Mutations in a nanobody directed against TnpV

The target is the transposon-encoded protein TnpV from Tumebacillus.

Target sequence, possibly a single domain: MNEFNQSPFTEAFAYDTRLGIYVLRPDLHWGQFSEADQKRIGSKWVLICSALTDRVADLEVQMMDALERMYSAKDEEEMHQLNNEMMEYASIACDLNILARKVYDDLAKAHF

Starting nanobody, numbered sequentially rather than by an antibody scheme: QVQLVETGGGSVQAGDSLTLSCAASERTSIIMLGGWYRQVPGKEREPVAALKVEDGSTNYADSVEGRFTISRDNAKNTMYLRMSSLKPEDTAVYYCAAFIKTVADRLLFYWGQGTQVTVSS

All structures and effects on binding are computed, and none has been checked by experiment.

Trial 1. The nanobody receives L33F in CDR1, N59I in CDR2, and R106K and Y110H in CDR3. On the target, L33 lies against Y104 and L107, N59 hydrogen-bonds to the H111 backbone, R106 forms a salt bridge with E60, and Y110 touches T53. The set is predicted to diminish binding and is dropped. The variant cannot be placed reliably, and no single mutation can be blamed.

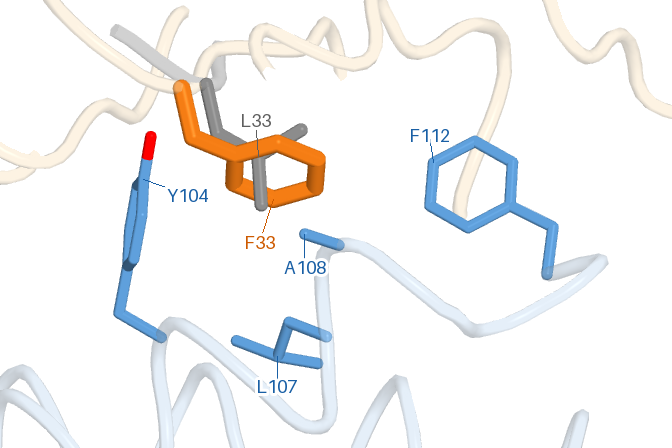
L33F near target Y104, L107, A108 and F112, with the old side chain gray, the new one orange and target residues blue. Throughout, dashed lines are the polar contacts of just the one model drawn; the description keeps to bonds found in a majority of the models.

Trial 2. F99S, F109I and Y110Q replace aromatic residues in CDR3. F99 contacts target C49, Y104 and L107; F109 covers target V46, C49 and S50 and makes a backbone hydrogen bond to T53, which Y110 also touches. Together they are predicted to diminish binding. The binding geometry becomes uncertain, plausibly because smaller side chains bury less of the target's helical surface.

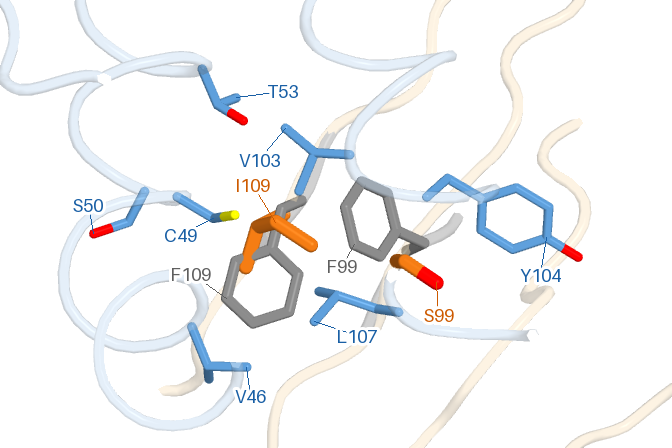
F109I and F99S, overlaid on the earlier pose, with target V46, C49, S50, T53, Y104 and L107.

Trial 3. N59D alone changes the CDR2 amide that hydrogen-bonds to the backbone of target H111. It is predicted to boost binding, and this variant becomes the running best. D59 only grazes target H111 and F112, so the contacts do not explain the gain.

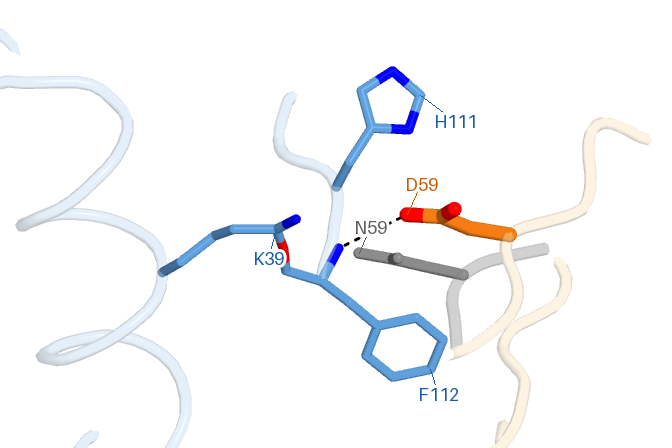
N59D with target K39, H111 and F112.

Trial 4. L107Y puts a phenol ring in place of the CDR3 leucine that rests against target R101 and Y104. The mutation is predicted to diminish binding sharply. No dependable arrangement emerges; the larger side chain may fit poorly in the loop as it stands.

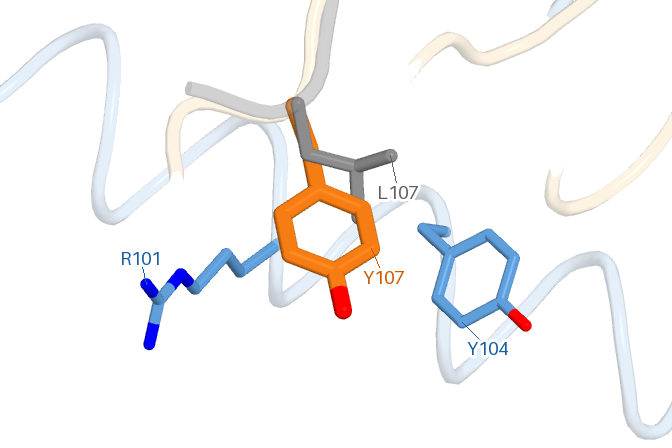
L107Y beside target R101 and Y104.

Trial 5. L33H alters the CDR1 leucine in contact with target Y104 and L107. This is predicted to diminish binding greatly, and the N59D design remains the running best. The modeled complex is unreliable, perhaps because a polar imidazole is costly to bury against these hydrophobic side chains.

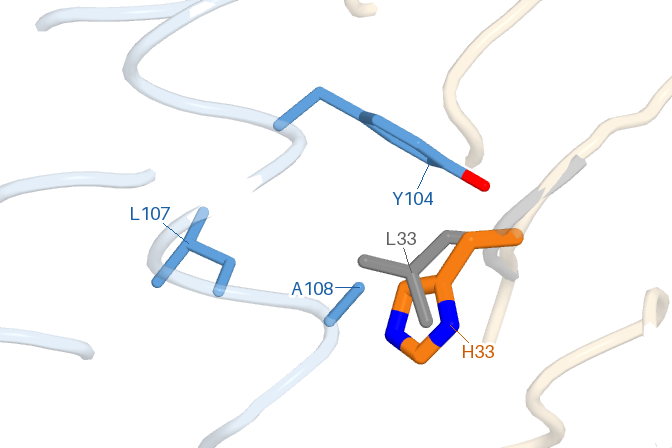
L33H, superimposed on the earlier pose, with target Y104, L107 and A108.

Trial 6. L33M and F99W are combined with S57K and T58D in CDR2. Nanobody L33 and F99 both meet target Y104 and L107, with F99 also reaching C49, while S57 and T58 make no consistent contact. The combination is predicted to boost binding, and all four mutations enter the running best. M33 adds target A108, W99 adds target A100 and V103, and K57 and D58 remain unengaged. Broader hydrophobic coverage is a likely reason, although this trial cannot divide the credit.

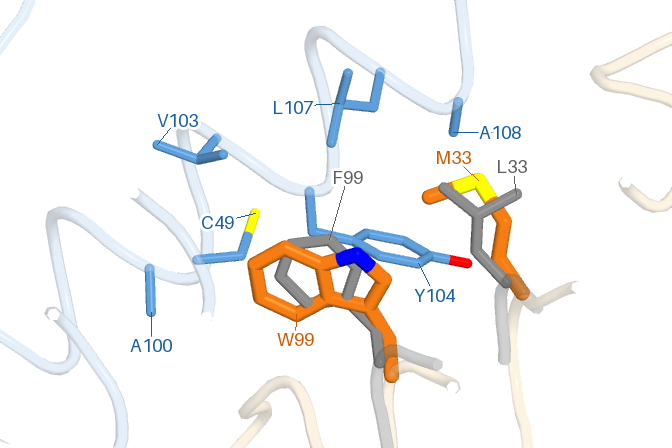
F99W and L33M with target C49, A100, V103, Y104, L107 and A108.

Trial 7. M33L accompanies L107G, L108R and Y110H in CDR3. On the target, M33 touches Y104, L107 and A108; the nanobody's own L107 meets target Y104, its L108 meets T53 and V56, and its Y110 meets T53. The changes are predicted to diminish binding substantially. The complex is poorly defined, and both the lost nonpolar surface and the charge introduced at position 108 could contribute.

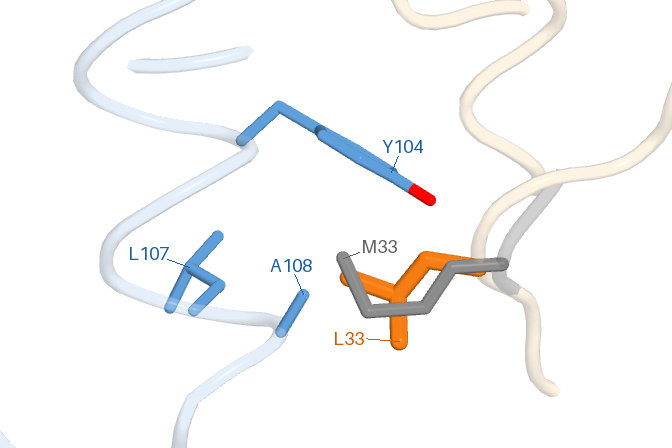
M33L, overlaid on the earlier pose, near target Y104, L107 and A108.

Trial 8. L107Y is now made in the current running best, where the leucine touches target Y104. Once again it is predicted to diminish binding sharply. The nanobody's placement is doubtful, suggesting that the mutations from trial 6 are not enough to accommodate this tyrosine.

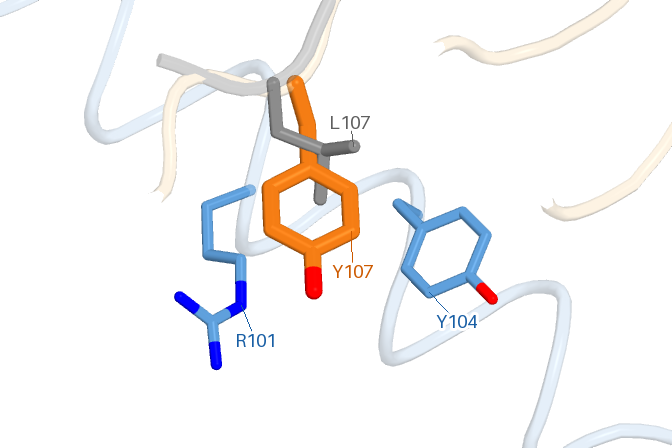
L107Y with target R101 and Y104.

Trial 9. R106W exchanges the CDR3 arginine paired with target E60 for a large aromatic residue. The exchange is predicted to diminish binding and is not kept. W106 settles against target V56, A93, L96 and N97, but in this setting the new packing apparently fails to repay the lost salt bridge.

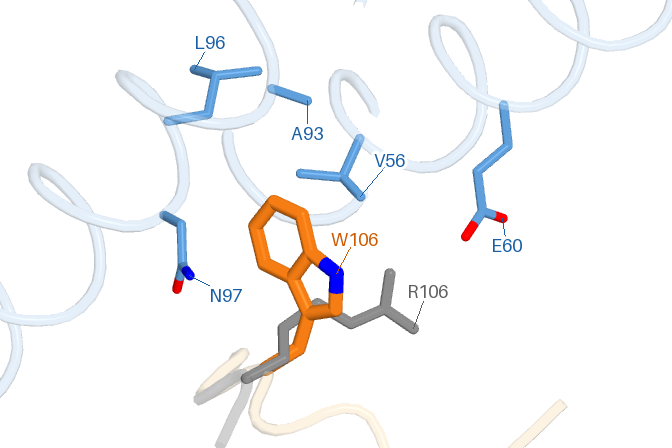
R106W among target V56, E60, A93, L96 and N97.

Trial 10. M33L alone restores the original leucine where methionine touches target Y104, L107 and A108. The reversion is predicted to diminish binding greatly, and no trustworthy complex is obtained. Since leucine served in the starting design, the preference probably depends on context: flexible, unbranched methionine may fit better alongside nanobody W99.

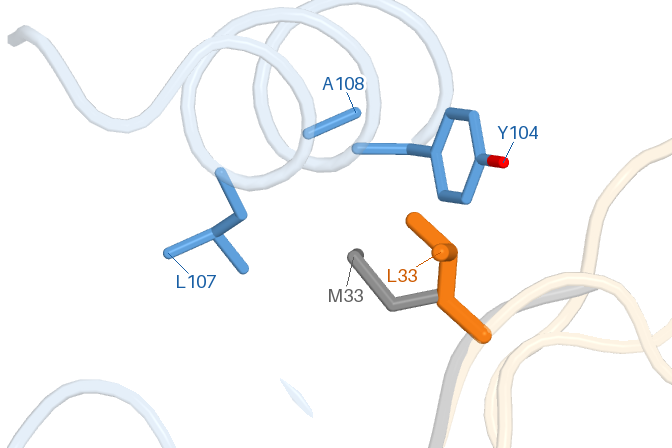
M33L, superimposed on the earlier pose, with target Y104, L107 and A108.

Trial 11. M33L and W99F are joined by E54D in CDR2 and D105G in CDR3. M33 and W99 cover the patch around target Y104 and L107, E54 has no regular partner, and D105 holds target R101 through a salt bridge and a backbone hydrogen bond. This set is predicted to diminish binding markedly. Its contacts cannot be assigned, but reduced hydrophobic coverage and the missing charge pair are both possible causes.

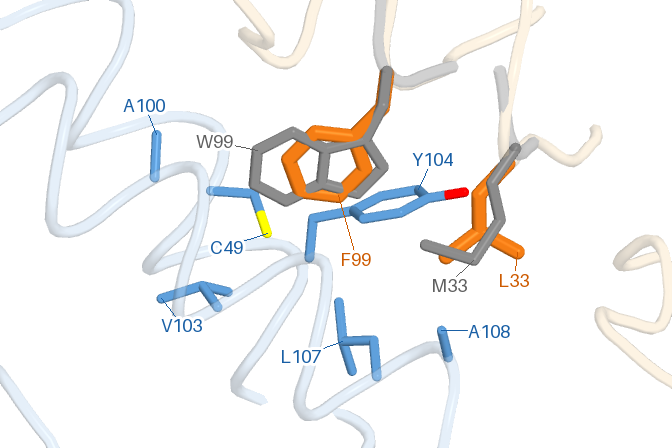
W99F and M33L with target C49, A100, V103, Y104, L107 and A108.

Trial 12. D105E, L107Y and F109V all fall in CDR3. D105 pairs with target R101, nanobody L107 touches target Y104, and F109 lies over target V46 and C49 with a backbone hydrogen bond to T53. They are predicted to diminish binding by a wide margin, leaving the geometry unresolved. Valine offers less surface than phenylalanine, but L107Y alone could account for the result.

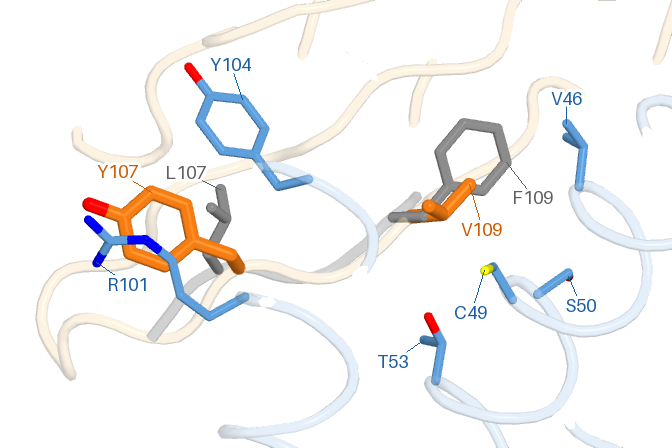
F109V and L107Y with target V46, C49, S50, T53, R101 and Y104.

Trial 13. V53L and E54Q in CDR2 come with D105N and L107N in CDR3. Nanobody V53 touches target A108, E54 lacks a stable contact, and D105 and L107 engage target R101 and Y104, respectively. The mutations are predicted to diminish binding steeply. No convincing complex forms, possibly because the asparagines remove a charge and make a nonpolar contact polar.

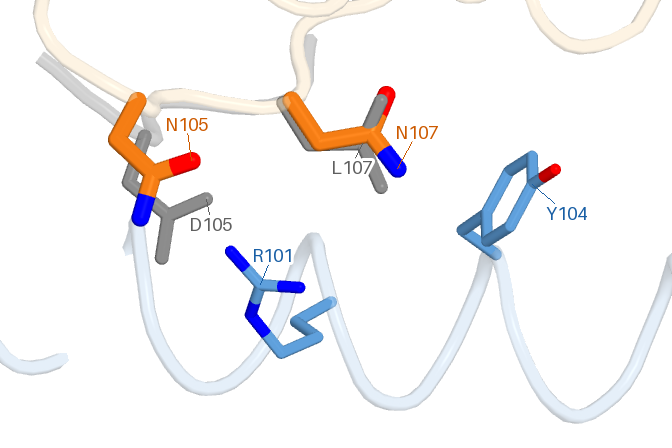
L107N and D105N, overlaid on the earlier pose, beside target R101 and Y104.

Trial 14. D58T, R106W and L107Y are made together. D58 has no lasting contact, R106 pairs with target E60, and nanobody L107 touches target Y104. Binding is predicted to stay about the same, so the running best is retained. W106 meets target V56, A93, L96 and N97, Y107 meets R101 and Y104, and T58 brushes F112, while nanobody D105 loses its bonds to target R101. Each aromatic substitution is unfavorable alone, so they may accommodate one another, although D58T could also contribute.

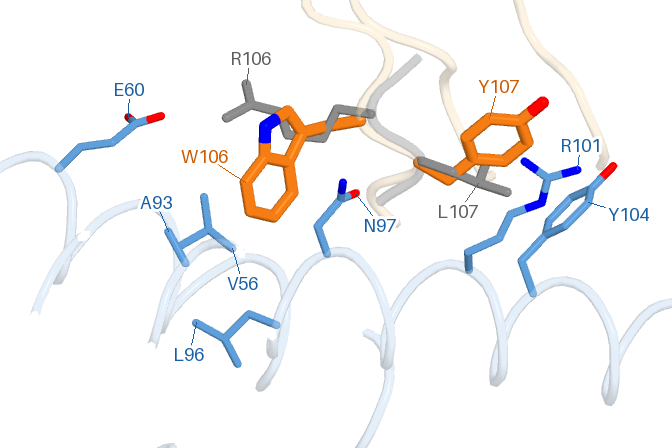
R106W and L107Y with target V56, E60, A93, L96, N97, R101 and Y104.

Trial 15. E54Y, L107M and F109Q change an unengaged CDR2 residue, the leucine against target Y104, and the phenylalanine against target V46, C49 and T53. The trio is predicted to diminish binding considerably. The nanobody's position is uncertain; polar glutamine is plausibly a poor cover for target V46 and C49, but its effect is not isolated.

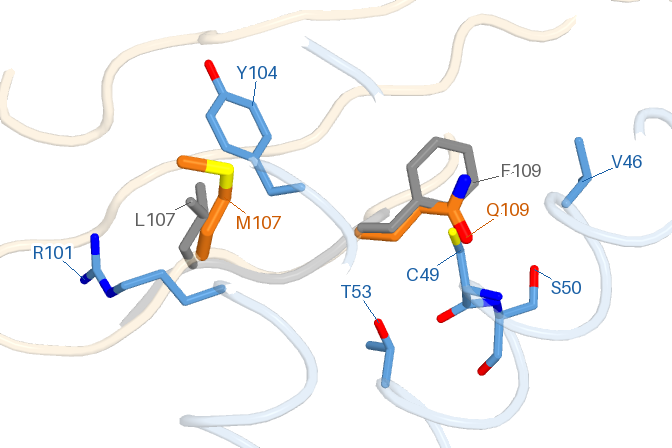
L107M and F109Q, superimposed on the earlier pose, with target V46, C49, S50, T53, R101 and Y104.

Trial 16. M32Y replaces the CDR1 methionine lying against target Y104. It is predicted to diminish binding sharply. The model gives no dependable contacts, but a rigid ring may crowd a space to which methionine can adapt.

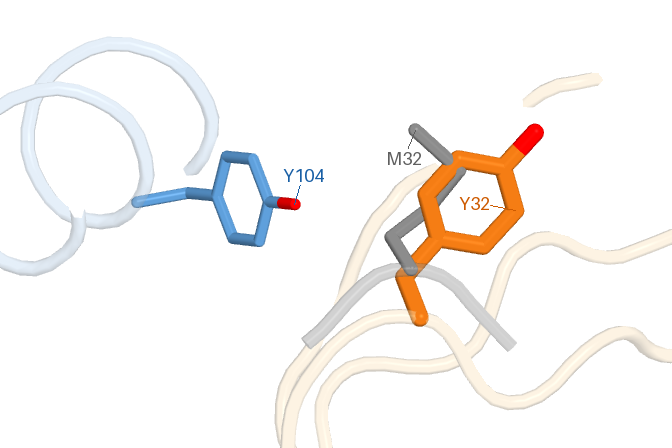
M32Y beside target Y104.

Trial 17. G34V in CDR1 is combined with R106W and L107Y. G34 makes no consistent target contact, R106 pairs with target E60, and nanobody L107 touches target Y104. These mutations are predicted to boost binding greatly, and all are kept. W106 rests on target A93 and N97, while Y107 contacts target A100, R101 and Y104 and makes a backbone hydrogen bond to N97. Nanobody A50 and D59 now engage target H111, the latter with a hydrogen bond; D105 releases target R101, and W99 leaves target A100. V34 makes no consistent contact either, so it may act by shaping the nanobody's loops. However, this variant also differs from that of trial 14 in retaining D58, so valine cannot take sole credit.

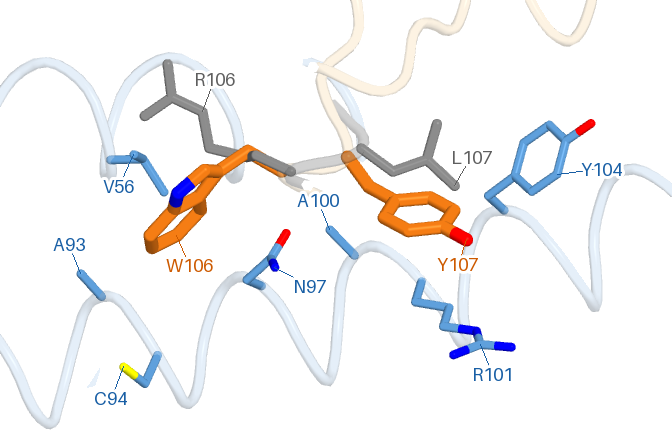
L107Y and R106W with target V56, A93, C94, N97, A100, R101 and Y104.

The design from trial 17 is the best overall. It carries L33M, G34V, S57K, T58D, N59D, F99W, R106W and L107Y, has a confidently modeled interface, and is predicted to bind far better than the starting nanobody.

Final sequence: QVQLVETGGGSVQAGDSLTLSCAASERTSIIMMVGWYRQVPGKEREPVAALKVEDGKDDYADSVEGRFTISRDNAKNTMYLRMSSLKPEDTAVYYCAAWIKTVADWYLFYWGQGTQVTVSS

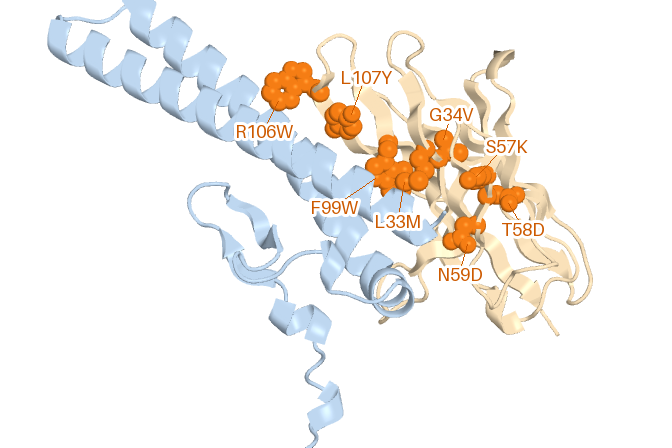
The final complex, with the target pale blue, the nanobody pale orange and side chains that differ from the start as orange spheres.

The predictions favor broad hydrophobic coverage of the target's helices. Target Y104 and L107 form the central patch, served by flexible methionines at nanobody positions 32 and 33 and tryptophan at 99. Target V46, C49, S50 and T53 form another, covered by nanobody F109 with help from Y37, L108, Y110 and W111. The stretch from target A93 to R101 accepts nanobody W106 and Y107, which are favored together, in the presence of V34 and D58. At the edges, nanobody E44 forms a salt bridge with target K44, D59 hydrogen-bonds to target H111, and the backbones at 105 and 107 bond to target N97.

The predictions disfavor tyrosine at nanobody position 32, histidine at 33, a return to leucine at 33 alongside W99, and either W106 or Y107 introduced alone. Smaller or more polar residues at 99 and 108 to 110 also appear unfavorable, though they are tested only in combinations. The salt bridges to target E60 and R101 seem dispensable when the surrounding changes supply suitable packing and backbone hydrogen bonds.